User: The target is peroxiredoxin from Micrococcales.

Target sequence: MTAPDVGDLAPDFTLTAHDGSRWSLSAQTGPVIVYFYPAAFTPGCTTEACEFRDSFGPLRAAGWTVVGVSPDAPERNAEFVADQHLDFALLSDEDHAVHEAYATWGERVRNGETTVGPIRSTFAIDADGRIVLAWRAVDPVGQVARLVEALAA

Starting minibinder: QRYTAADIALLELYREWIENDPDGDPPPEDPRVRELYRLMARMSPEGRALFRRLRRALGDPELDEAVRREVERAIREARQ

In silico complex, binder last:
């Protein structure tokens, strides 16, 4: 099976959110940004979360919502939400099954060392559940501005 | 001292991370992330406040520089 990409139906999932509630993609009635981040509180993940908090306005006005997905436990994500005053849900994929379904779990090579783990990725999923944007190995800096350019016509 | 040893260790770790490995956001299981979380659990209120300011300054060159100077001063004063 190939990695989910533009034009495909997004794999459905249900995960525990930072506040203990359950969040399901198929329960959403509007378009959704789902972004995958490696670990709460790290520099890149902090930048990314803050940009979604601060710069998502144009997409929100166009009807988009956003959720973040990481291997962090719900308690860690709750601390991250409270610390950064985030206004969107962070979801816990502790067994990385959702990462694998989206093909965002894989080999990463740094300084000649290979590890296996989450790949920073962002998907835009329209109201019909189809992927209309799929960025893997994305640079967190300036990402939300690039999403606005790509999606808000 | 205004900051505890755990505060200073975390600030040193995070500064080095930002300066030397800006593309590296390893998963929670990585030793650097585990150490970050361990130090966060031991931070004083004053250390937490400075660390929060450091994180909020990410991506803002002018604010980042002012906060970085404060972090460097805190580390330097602790080493005296």
């Amino acid at each position: 099976m190939t990695a989910p990409d533009v034009g495909d139906l997004a794999p459905d999932f249900t995960l525990t959110a930072h506040d203990g509630s359950r969040w399901s993609l198929s329960a959403q009635t509007g378009p959704v940004i789902v972004y995958f981040y490696p670990a709460a509180f790290t520099p890149g993940c902090t930048t990314e979360a803050c940009e979604f908090r601060d710069s998502f306005g144009p997409l929100r006005a166009a009807g988009w919502t956003v959720v973040g997905v990481s291997p962090d436990a719900p308690e860690r994500n709750a601390e991250f939400v409270a610390d950064q005053h985030l206004d969107f849900a962070l979801l816990s994929d502790e067994d990385h099954a959702v990462h694998e379904a989206y093909a965002t779990w894989g080999e990463r090579v740094r300084n000649g060392e290979t590890t296996v783990g989450p790949i920073r990725s962002t998907f835009a999923i329209d109201a019909d559940g189809r992927i209309v944007l799929a960025w893997r190995a994305v640079d967190p800096v300036g990402q939300v501005a690039r999403l606005v350019e790509a999606l808000a016509a | 001292q205004r900051y505890t040893a755990a505060d200073i260790a975390l600030l040193e770790l995070y500064r080095e991370w930002i300066e030397n490995d800006p593309d590296g956001d390893p998963p929670p299981e990585d030793p650097r992330v585990r150490e970050l979380y361990r130090l966060m659990a031991r931070m004083s209120p004053e250390g937490r406040a400075l660390f929060r300011r450091l994180r909020r300054a990410l991506g803002d060159p002018e604010l980042d520089e002012a906060v970085r100077r404060e972090v460097e001063r805190a580390i330097r004063e602790a080493r005296q």

All structures and binding outcomes here are computed, not measured.

Is the binder mutant Y37M+R56K predicted to be stronger or weaker than the start?

Expert: Much weaker. Binder Y37 originally hydrogen-bonds to target D72 and the A40 backbone while resting against F41 and R76, and binder R56 hydrogen-bonds to target H85. The mutant cannot be placed reliably, so blaming the missing tyrosine bonds is only an inference. The start remains the current lead.

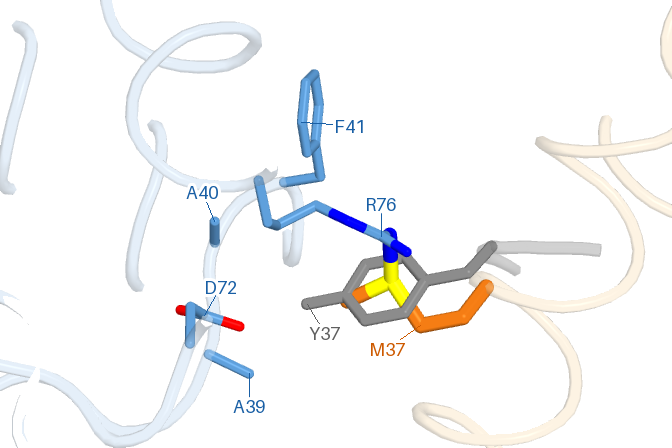
Y37M near target A40, F41, D72 and R76, with the old side chain gray, the new one orange and target residues blue. Each close-up shows one of several predicted models, with close polar atoms joined by dashes; the text goes by what most predictions agree on, which may be fewer bonds.

User: Which direction does predicted binding move with D25T+R52T?

Expert: Downward. In the binder's loop, T25 replaces a salt bridge to target R120 with a hydrogen bond and loses the bonds to target T42 and G44. On helix 3, T52 likewise trades a salt bridge to target D83 for a hydrogen bond. Losing the charge pairing may be the cost.

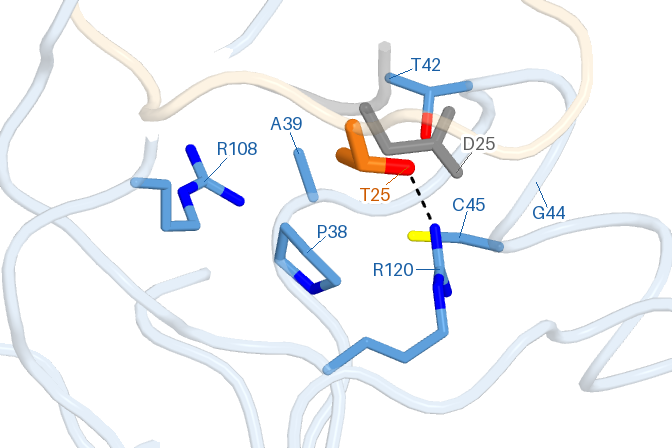
D25T beside target T42, G44, R108 and R120.

User: True or false: Y14F+V33I is expected to outperform the current lead.

Expert: False, it is expected to underperform. On binder helix 1, F14 still lies against target T42 and P43 but lacks the hydroxyl that bonds to the F41 backbone. On helix 2, I33 keeps target A39 and loses T42. Either change could matter.

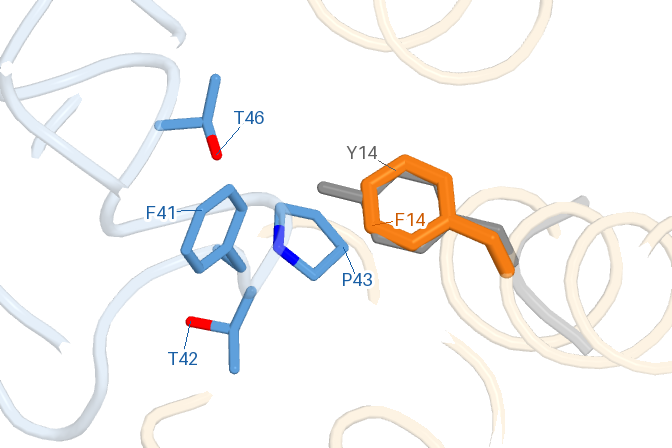
Y14F beside target F41, T42 and P43.

User: Pick the word for the predicted binding of Y37Q+R52A: stronger or weaker?

Expert: Weaker, by a lot. The binder gives up the ring lying against target F41 and R76, along with the charge paired with target D83. No dependable bound structure emerges to show what the replacements do.

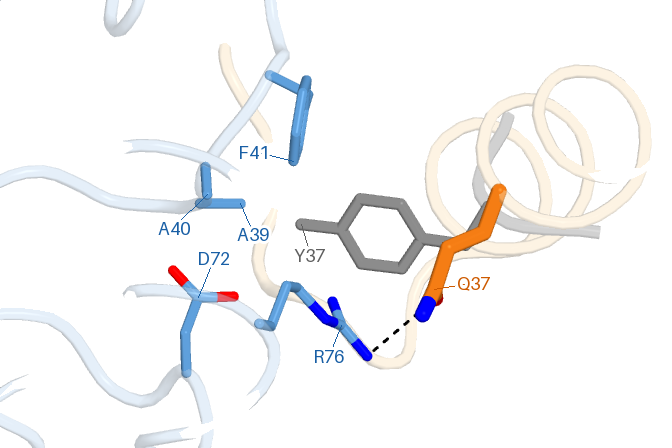
Y37Q near target A40, F41, D72 and R76.

User: Which way does modelled binding go with D25E+D64Y?

Expert: Upward, making this the current lead. Binder E25 forms a salt bridge with target R108 instead of R120, bonds to the R120 backbone and packs against I119. Glutamate's extra reach may suit this arginine-rich patch. Position 64, on binder helix 4, has no lasting target contact before or after, so E25 is the likelier contributor, though its effect is not isolated.

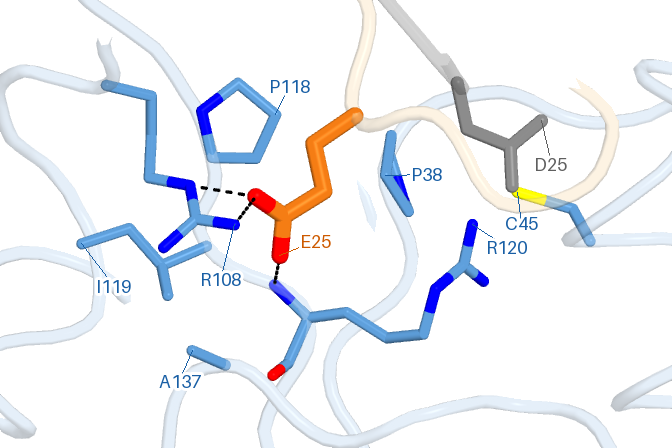
D25E among target P38, R108, I119 and R120.

User: True or false: W17V+E25Y would beat the current lead in predicted binding.

Expert: False, it would fall far short. The mutations shrink the helix 1 side chain covering target T42 and P43 and remove the charge paired with target R108. Both losses are plausible causes, but the mutant's placement is too uncertain to tell.

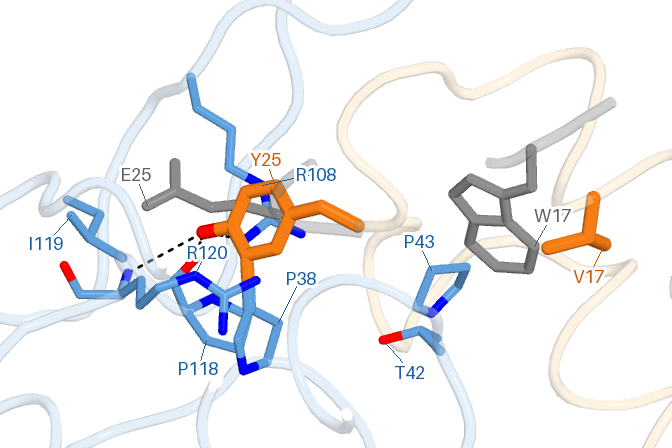
W17V+E25Y near target T42, P43, R108 and R120.

User: Is computed binding stronger or weaker for E25W+M40F?

Expert: Much weaker. Tryptophan cannot reproduce binder E25's salt bridge, and phenylalanine puts a rigid ring where flexible binder M40 meets target F41. Crowding is possible, though there is no trustworthy model of the complex to confirm it.

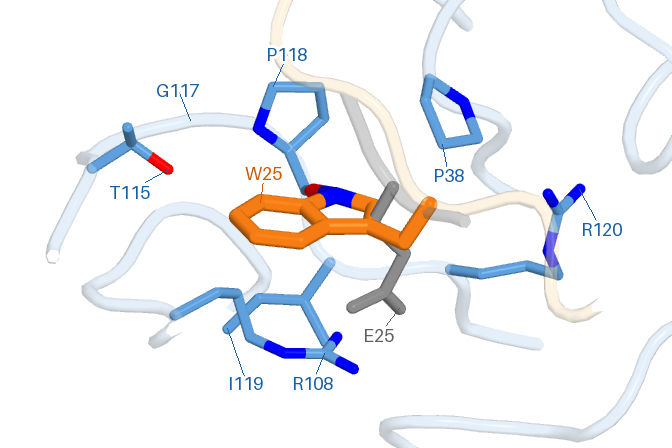
E25W near target R108, I119 and R120.

User: Where does P27L+R52H take predicted binding?

Expert: Downward. Binder L27 keeps target T115 and adds G117, while binder H52 holds target D83 by a hydrogen bond instead of a salt bridge. Binder P22 also loses its backbone bond to target G44, so a shifted loop may contribute.

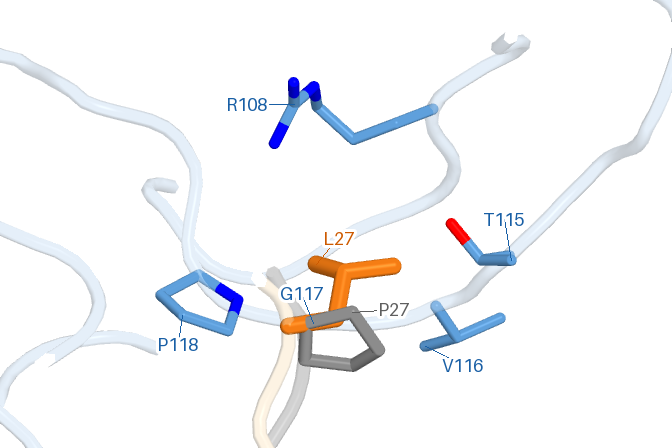
P27L beside target T115, V116 and G117.

User: True or false: R56S+L58I is predicted to bind better than the current lead.

Expert: False, it is predicted to bind worse. Binder R56 hydrogen-bonds to target H85 and the D83 backbone, whereas the short serine only grazes Q84. Binder I58 retains leucine's packing against target P43 and T46, which tentatively points to the lost arginine.

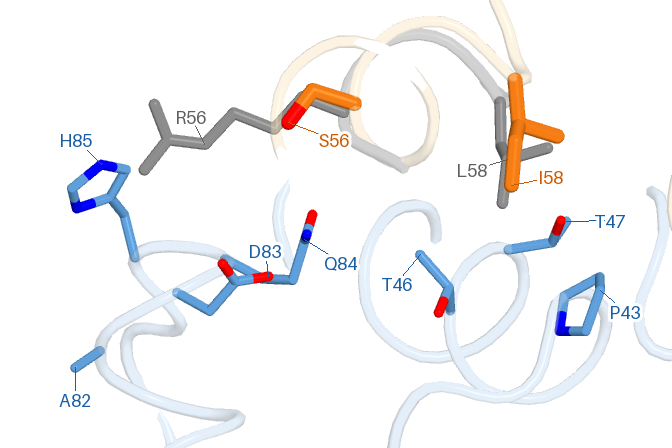
R56S+L58I near target P43, T46, D83, Q84 and H85.

User: Stronger or weaker: what is the prediction for P27A+R52Q?

Expert: Neither; it is about equal, and the current lead stays. Binder A27 only brushes target R108, T115 and V116, where proline sits against T115. Binder Q52 hydrogen-bonds to the side chain and backbone of target D83, perhaps compensating for the lost salt bridge.

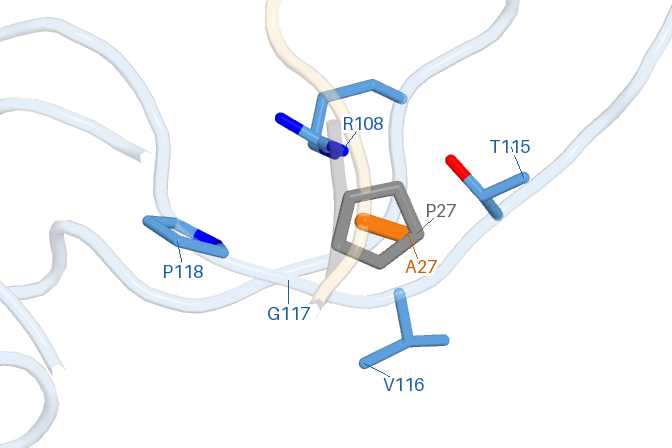
P27A beside target R108, T115 and V116.

User: In which direction is binding expected to move with Y14F+P22A?

Expert: Sharply downward. Binder F14 again loses the bond to the target F41 backbone. In the binder's loop, A22 lacks proline's backbone bond to target G44, and G24 lets go of target R120. Proline's rigidity may help hold this stretch in position.

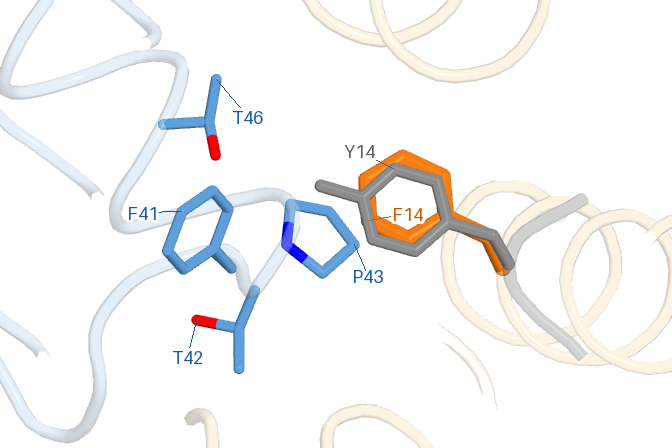
Y14F near target F41, T42, P43 and T46.

User: True or false: Y37L+R56Q would outdo the current lead in modelled binding.

Expert: False, it would trail far behind. Binder L37 still touches target R76 but cannot replace tyrosine's hydrogen bonds to A40 and D72. Binder Q56 loses target D83 and H85 without finding another steady partner. Hydrophobic contact alone seems a poor substitute for these polar links.

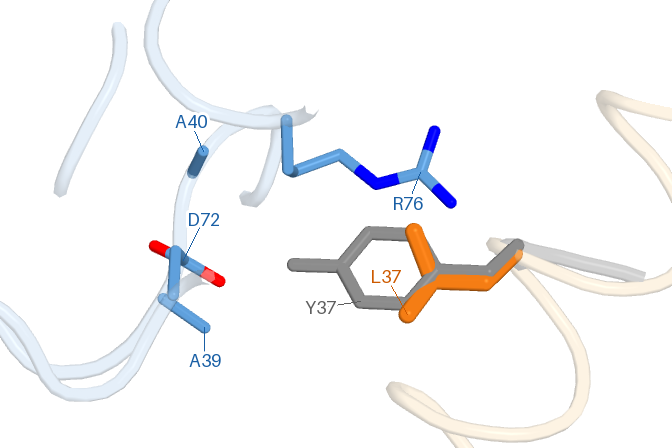
Y37L near target A40, D72 and R76.

User: Does D23N+P28A come out stronger or weaker in predicted binding?

Expert: Stronger, and it becomes the current lead. Binder N23 still rests on target P140 but no longer puts a negative charge near target D139. Binder A28 keeps target W105, loses P71 and gains a backbone bond to V116, possibly because alanine has the amide hydrogen that proline lacks. Reduced repulsion, the new bond or both could explain the gain.

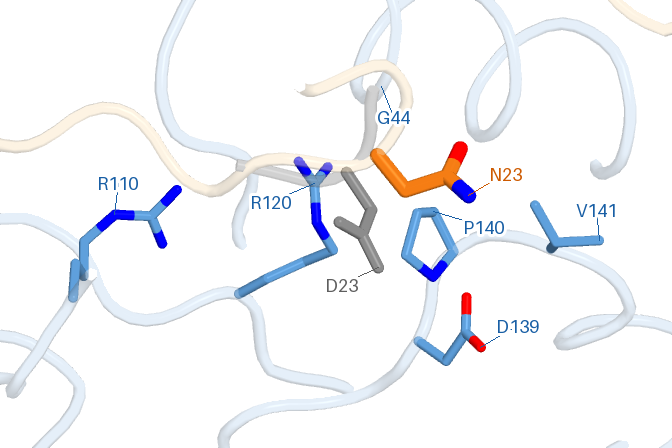
D23N beside target D139 and P140.

User: Which way does D21Q+R52L shift computed binding?

Expert: Steeply downward. Binder Q21 has a hydrogen bond to target R110 in place of a salt bridge, and nonpolar binder L52 hardly reaches target D83. The loop's backbone bonds from binder P22 and G24 also disappear, so the damage may have several sources.

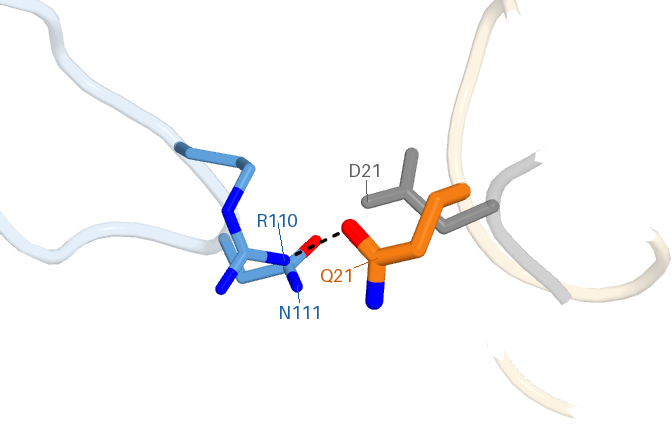
D21Q beside target R110 and N111.

User: True or false: A28V+Y37Q is expected to improve on the current lead.

Expert: False, it is expected to bind far more weakly. Binder V28 keeps target W105 but loses the backbone bond to V116. Binder Q37 touches target R76 without bonding to A40 or D72, suggesting that polarity is not enough without tyrosine's reach and shape.

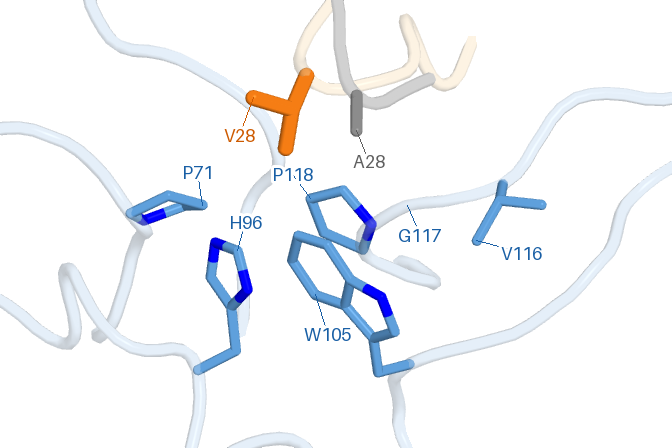
A28V near target P71, W105 and V116.

User: Which word fits the prediction for N23W+E25L: stronger or weaker?

Expert: Weaker, by a wide margin. Binder W23 extends beyond target P140 onto P43, G44, T47 and V141. However, binder L25 loses the salt bridge to target R108 and the bond to the R120 backbone, and binder G24 also releases target R120. The added packing apparently cannot offset these losses.

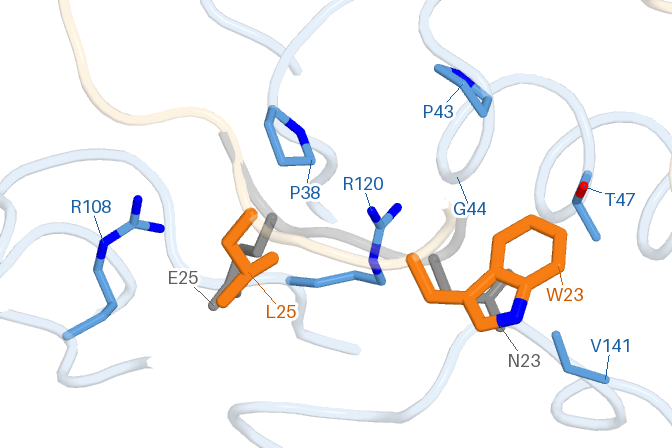
N23W+E25L among target P43, T47, R108, R120 and V141.

User: Which design is best overall, and what does this target want from a binder?

Expert: The best carries D23N+D25E+P28A+D64Y and is predicted to bind far better than the start, with a confidently modelled interface.

Final sequence: QRYTAADIALLELYREWIENDPNGEPPAEDPRVRELYRLMARMSPEGRALFRRLRRALGDPELYEAVRREVERAIREARQ

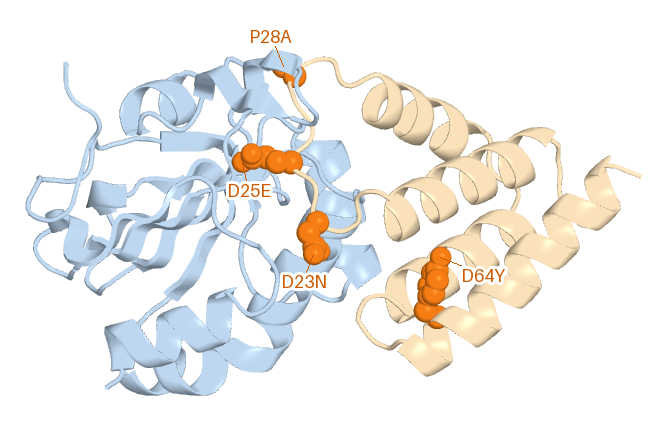
The final complex, with the target pale blue, the binder pale orange and the side chains of D23N+D25E+P28A+D64Y as orange spheres.

The predictions favor hydrophobic cover over target F41, T42 and P43, supplied by binder Y14, W17, I18, L36, M40 and L58. They also favor tyrosine at binder positions 14 and 37, combining packing with hydrogen bonds. Every mutant replacing either fares worse, although mutations come in pairs, so individual preferences remain inferences.

In the binder's loop, they favor acidic D21 and E25 facing target R110 and R108, neutral N23 near target D139, and P22 and A28 for backbone bonds to target G44 and V116. On binder helix 3, R52 and R55 pair with target D83, and glutamine appears tolerable at 52.

They argue against bulky uncharged residues at binder position 25, nonpolar ones at 52, an acid beside target D139, and trading well-placed polar bonds for extra packing.